Edits to an antibody Fv modeled against a bacterial helix-turn-helix transcriptional regulator

The target was a bacterial helix-turn-helix transcriptional regulator, or possibly one domain of it, with the sequence: MGESPITLGKLIKSARLEAGLTQDNLATRVGVTSRYIMAIENENKYPSIQVLSKIICTLKISADTIFYPEMQHKTVMTPTY

The starting Fv, numbered sequentially along each chain, was: VH: EVQLVESGGGLVQPGGSLRLSCAASGLTVSSYAMRWVRQAPGKGLEWVSLINIDGSTHYADSVKGRFIISRHNSKNILYLQMNSLRAEDTAVYFCARGPESNIHEVWGQGTAVTVSA VL: DIQLTQSPSFLSASVGDRVTITCRASQGDDIIGAWYQQKPGRAPKLLIYADELLASGVPSRFSGSGSGTVFTLTISSLQPEDFATYYCQQYQEFPWTFGQGTKLEIK

All structures and effects on binding were computed, and none has been tested by experiment.

The first mutant combined heavy-chain Arg35Tyr and Ser101Ile. Arg35 had formed a salt bridge with target Glu18, while Ser101 lay against target Ile61 and Thr65 and hydrogen-bonded to the latter. Scoring the pair suggested essentially unchanged binding. The mutant could not be placed reliably on the target, so the tie was hard to interpret, and the starting design remained the running best.

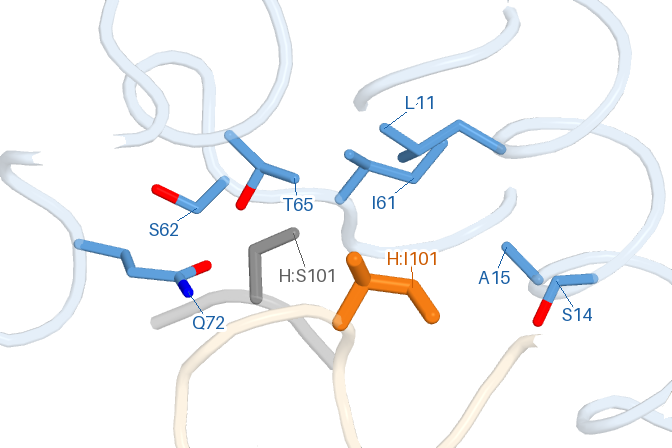
Heavy-chain Ser101Ile near target Ile61, Ser62 and Thr65, with the old side chain in gray, the new one in orange and target residues in blue. Each close-up shows one of several predicted models, with close polar atoms joined by dashes; the discussion ignores those that don't recur across predictions.

The next mutant paired heavy-chain Ser31Asp, in CDR-H1, with light-chain Glu52Ser, in CDR-L2. Ser31 had grazed target Lys60, and Glu52 had formed a salt bridge with target Lys10. The pair was a predicted gain for binding and became the running best. Asp31 still only grazed Lys60, and Ser52 brushed target Ile6. Light-chain Asp51 now met Lys10 in place of Ala50, while light-chain Ile32 lost its packing on target Leu17. An acid near Lys60 may have helped, with Asp51 compensating at Lys10, but neither edit could be credited alone.

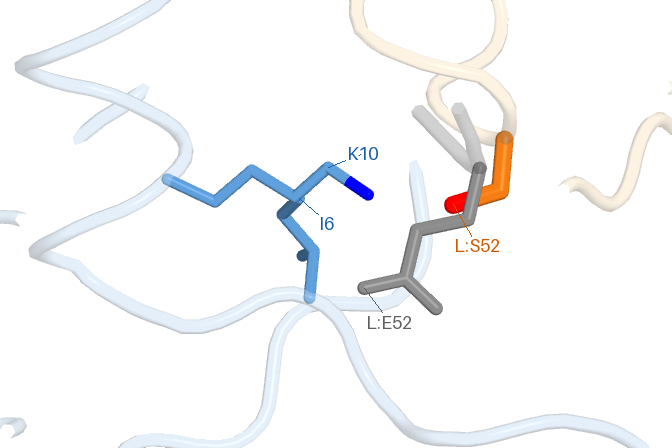
Light-chain Glu52Ser with target Ile6 and Lys10.

Heavy-chain Asp31Val was then combined with light-chain Tyr91Val. Asp31 had lain at the fringe of target Lys60, whereas Tyr91, in CDR-L3, hydrogen-bonded to target Ser14 and rested on Ser14, Leu17 and Glu18. This form of the binder was predicted to grip the target less tightly and was discarded. No dependable pose emerged. Valine lacks the reach and hydroxyl of tyrosine, a plausible cause, although losing the acid at position 31 may also have mattered.

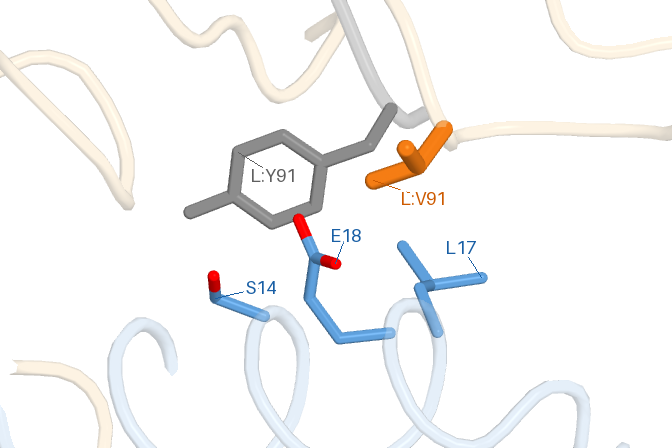
Light-chain Tyr91Val with target Ser14, Leu17 and Glu18.

Light-chain Ala55Ser changed a CDR-L2 residue that had no persistent contact with the target. The modeled complex bound about as tightly as the running best, which was retained. Ser55 also stayed clear of the target. Elsewhere, light-chain Asp30 and Gln92 gained hydrogen bonds to target Lys13, and light-chain Tyr91 gained one to target Glu18, while heavy-chain Arg35 lost its salt bridge. These distant shifts may have offset one another.

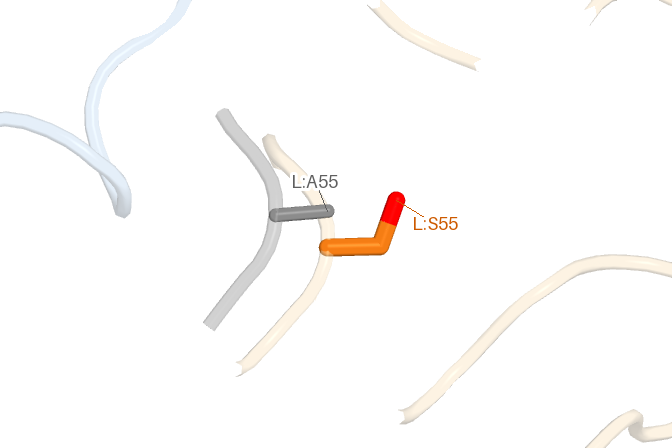
Light-chain Ala55Ser, with no target residue near enough to be drawn.

Light-chain Ala50Ser and Tyr91Ile were tried together. Ala50 had lightly touched target Ile6, Lys10 and Ser14, and Tyr91 had covered the patch from Ser14 to Glu18. Scoring the pair suggested poorer binding, and both edits were dropped. The pose was uncertain. Isoleucine, like valine, offers neither a ring nor a hydrogen bond to Ser14, but the accompanying edit again prevented firm attribution.

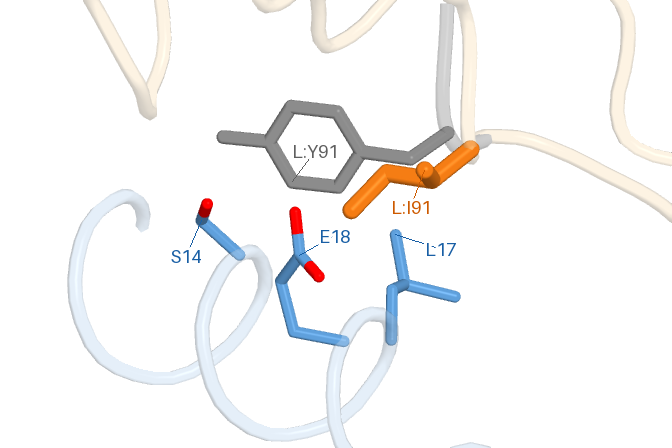
Light-chain Tyr91Ile with target Ser14, Leu17 and Glu18.

Heavy-chain Tyr32Lys replaced a CDR-H1 ring that had rested against target Lys60. The edit was a predicted loss for binding and was not kept. Modeling gave no trustworthy pose, but a neutral ring can lie along the hydrocarbon stem of a lysine, whereas a second positive charge would probably repel it.

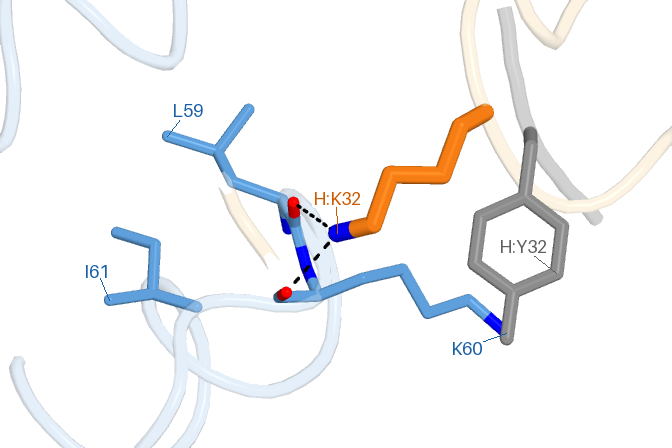
Heavy-chain Tyr32Lys with target Leu59, Lys60 and Ile61.

Heavy-chain Pro99Leu altered a CDR-H3 residue that had packed against target Glu18. The Pro99Leu form was predicted to grip the target far more tightly and became the running best. Residue 99 now hydrogen-bonded to Glu18 through its backbone. Heavy-chain Ile53 also gained contact with target Leu21, while heavy-chain Glu105 came close to the like charge of Glu18. Proline has no backbone amide hydrogen, so replacing it probably supplied a donor for the carboxylate and may have let the loop settle differently. The benefit need not have come from the leucine side chain itself.

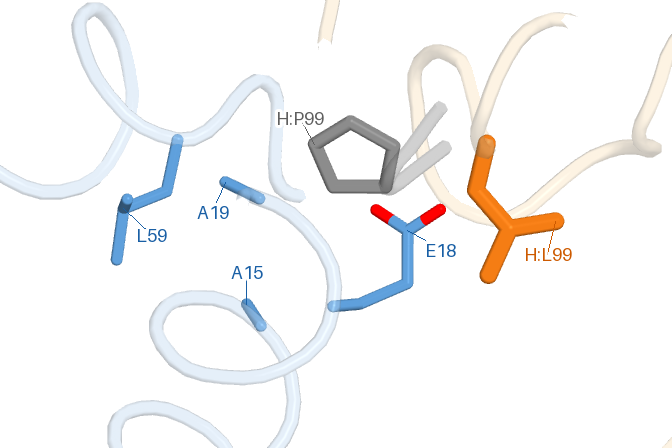
Heavy-chain Pro99Leu with target Ala15, Glu18, Ala19 and Leu59.

Light-chain Gln92Tyr changed a CDR-L3 residue that had only skimmed target Lys13 and Leu17. The resulting complex was computed to bind far less tightly than the running best, so Gln92 stayed. Tyr92 made the same marginal contacts, while heavy-chain Glu100 came to rest on target Ala15 and Glu18, and heavy-chain Glu105 left Glu18. These changes did not clearly explain so large a loss.

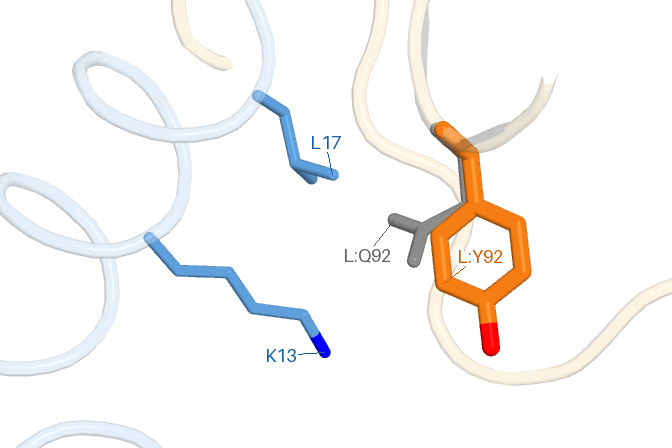
Light-chain Gln92Tyr with target Lys13 and Leu17.

Heavy-chain Arg35Lys kept the positive charge of the residue that had formed a salt bridge with target Glu18. Scoring the edit suggested much poorer binding, and it was rejected. Lys35 scarcely reached Glu18. Charge alone was apparently insufficient, perhaps because lysine is shorter and lacks the broad guanidinium group with which arginine engages a carboxylate.

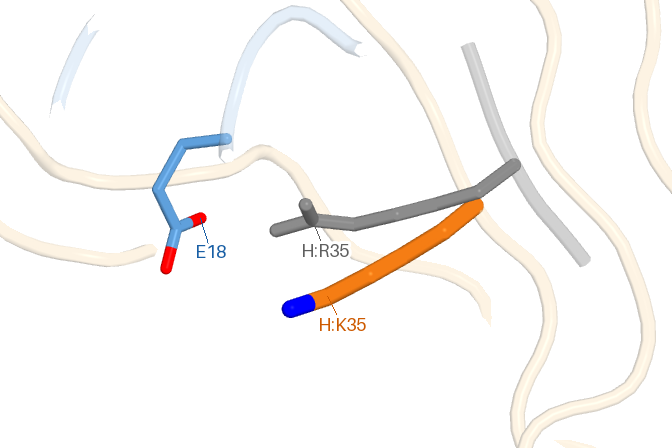
Heavy-chain Arg35Lys with target Glu18.

Light-chain Leu53Ser replaced a CDR-L2 side chain that had packed against target Ile6. It was a large predicted loss for binding and was set aside. Ser53 only brushed Ile6 and Leu11. Heavy-chain Ser101 lost its backbone hydrogen bond with target Lys60, and light-chain Ile32 lost its packing on target Lys13, although heavy-chain Glu100 gained a backbone bond to target Glu18. A small polar residue probably left the hydrophobic patch poorly covered and loosened the wider fit.

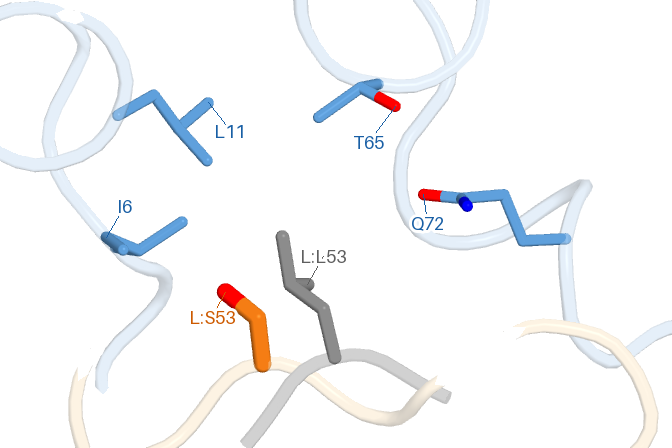
Light-chain Leu53Ser with target Ile6, Leu11, Thr65 and Gln72.

Heavy-chain Arg35Tyr was next tested alone, again replacing the salt-bridge partner of target Glu18. This form was expected to grip the target far less tightly and was not adopted. Tyr35 made no lasting contact with the target, so the missing charge pair was the likely cause. The earlier tie involving this edit had come from a different background, with a second edit and an uncertain pose, and so said little about whether arginine was dispensable here.

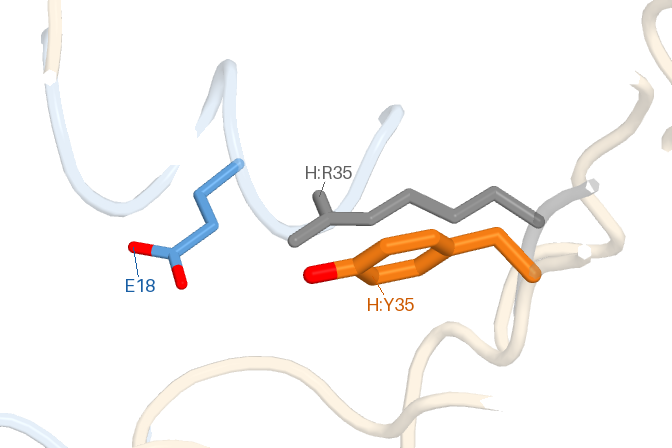
Heavy-chain Arg35Tyr with target Glu18.

Heavy-chain Ser101Ala and light-chain Tyr91Phe each removed a hydroxyl. Ser101 had shared a backbone hydrogen bond with target Lys60 and lain against Ser62, while Tyr91 had bonded to target Ser14 and covered Leu17 and Glu18. The modeled complex bound far less tightly than the running best, and neither edit was kept. Ala101 made only glancing contacts, and Phe91 held on to Leu17 and Glu18 but lost Ser14. Heavy-chain Leu99 also lost its bond to Glu18, while light-chain Ile32 gained contact with target Lys10. Either hydroxyl, or both, may have helped to position the loops.

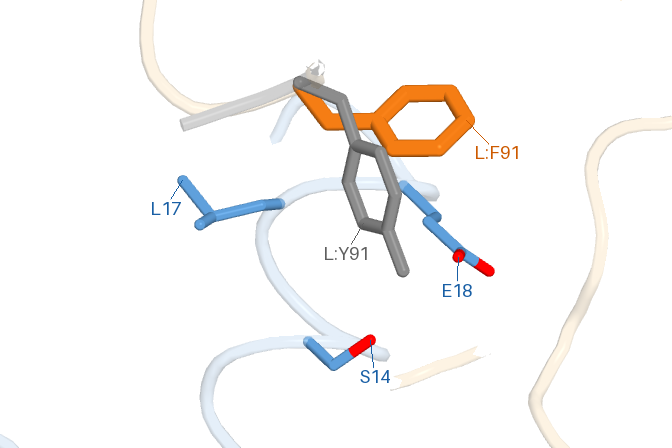
Light-chain Tyr91Phe with target Ser14, Leu17 and Glu18.

Heavy-chain Tyr32Arg returned to the ring that lay against target Lys60. Scoring the edit suggested much poorer binding, so tyrosine was retained. Arg32 still packed on Lys60 but brought a like charge close to it. On the heavy chain, Asp31 gained a salt bridge with Lys60 and Ser101 a backbone bond to target Glu18, but Arg35 and Leu99 lost their bonds to Glu18, and Ile53 left target Leu21. As with lysine at this position, repulsion probably disturbed the fit.

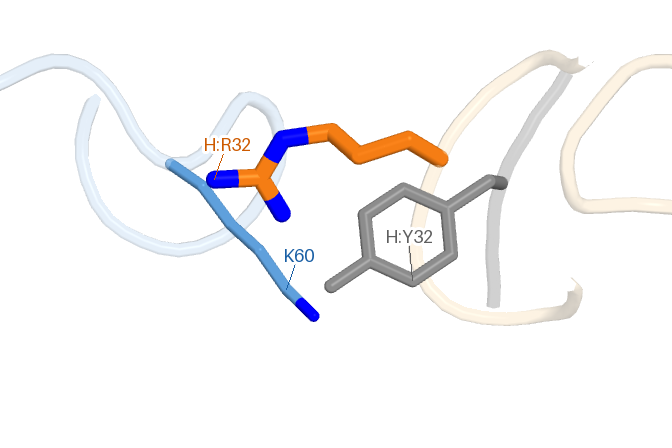
Heavy-chain Tyr32Arg with target Lys60.

Heavy-chain Glu105Ile replaced a CDR-H3 acid that had sat close to target Glu18, itself an acid. The edit was a predicted gain for binding and became the running best. Ile105 hardly touched Glu18, but heavy-chain Arg35 added a hydrogen bond to the Glu18 backbone, and heavy-chain Glu100 packed against target Lys60. The gain probably reflected relief of repulsion more than any packing by isoleucine.

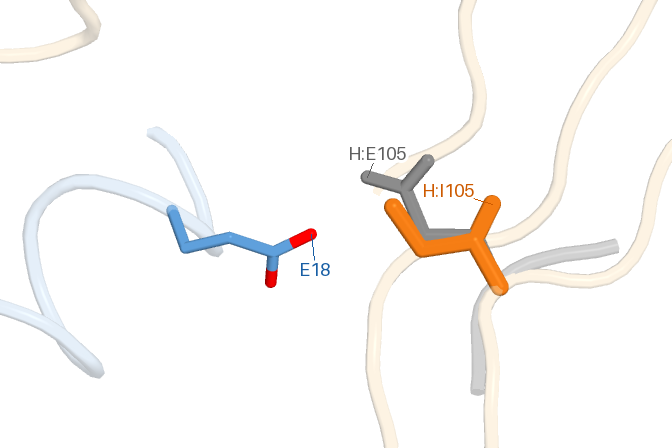
Heavy-chain Glu105Ile with target Glu18.

Light-chain Tyr49Phe changed a framework residue that had no consistent target contact in the running best. The Tyr49Phe form was predicted to grip the target about as tightly and was not carried forward. Phe49 likewise made no stable contact, suggesting that the hydroxyl contributed little.

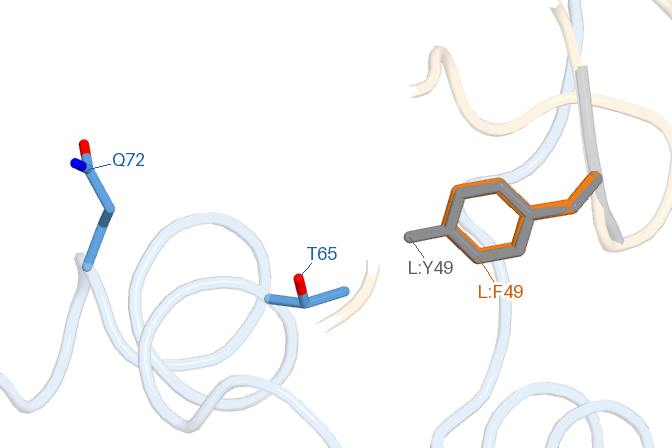
Light-chain Tyr49Phe with target Thr65 and Gln72.

Light-chain Ile32Ser was combined with light-chain Glu93Lys. Ile32, in CDR-L1, had packed against target Lys13 and Ser14, whereas Glu93, in CDR-L3, had no regular contact. The complex was computed to bind far less tightly than the running best, and the pair was discarded. Ser32 only grazed Ser14 and Leu17, and Lys93 remained unengaged. Lost packing was a plausible cause, although the charge reversal could also have disfavored this lysine-bearing helix.

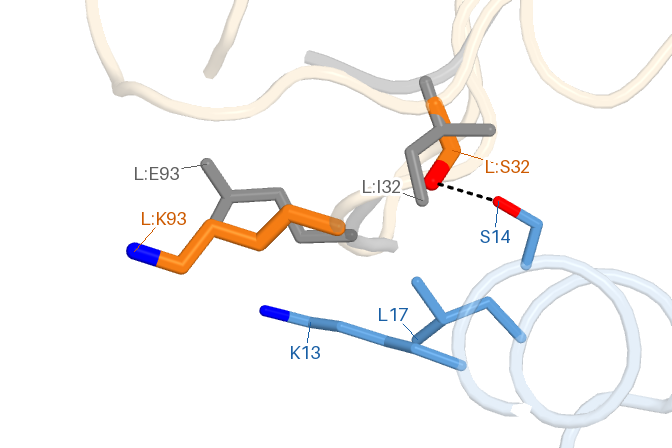
Light-chain Ile32Ser and Glu93Lys with target Lys13, Ser14 and Leu17.

The best design overall carried heavy-chain Ser31Asp, Pro99Leu and Glu105Ile together with light-chain Glu52Ser. It had a confidently modeled interface and was predicted to bind far better than the starting design. Its sequence was: VH: EVQLVESGGGLVQPGGSLRLSCAASGLTVSDYAMRWVRQAPGKGLEWVSLINIDGSTHYADSVKGRFIISRHNSKNILYLQMNSLRAEDTAVYFCARGLESNIHIVWGQGTAVTVSA VL: DIQLTQSPSFLSASVGDRVTITCRASQGDDIIGAWYQQKPGRAPKLLIYADSLLASGVPSRFSGSGSGTVFTLTISSLQPEDFATYYCQQYQEFPWTFGQGTKLEIK

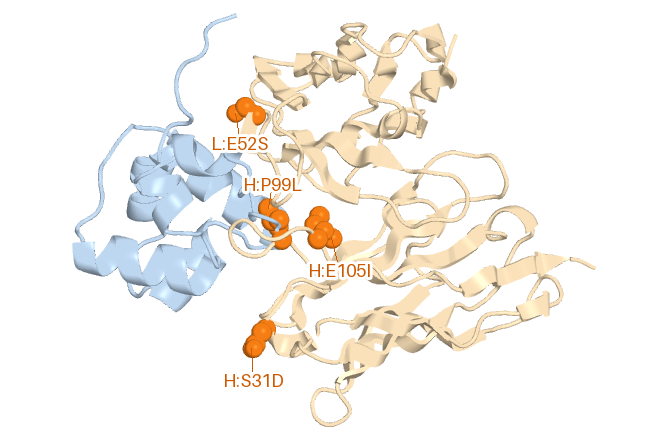
The whole final complex, with the target in pale blue, the binder in pale orange and side chains that differ from the start as orange spheres.

Taken together, the predictions favored a binder built around target Glu18, with arginine at heavy-chain 35, a backbone donor at heavy-chain 99 and no acid at heavy-chain 105. Along the same helix, they favored tyrosine at light-chain 91 over Ser14 and Leu17 and isoleucine at light-chain 32 against Lys13, although both were changed only in paired edits. Target Ile6 was best met by hydrophobic leucine at light-chain 53, and target Lys60 by a neutral ring at heavy-chain 32, with heavy-chain Asp31 and Ser101 supplying hydrogen bonds.

The final model also held contacts that no edit tested directly, including salt bridges from light-chain Asp51 to target Lys10 and from heavy-chain Asp54 to target Arg29, and packing by heavy-chain Asn52 and Ile53 on the Gly20–Leu21 loop. The predictions disfavored like charges beside Glu18 or Lys60, proline at heavy-chain 99, lysine as a substitute for heavy-chain Arg35, tyrosine at light-chain 92, and small polar residues where larger side chains covered hydrophobic surface.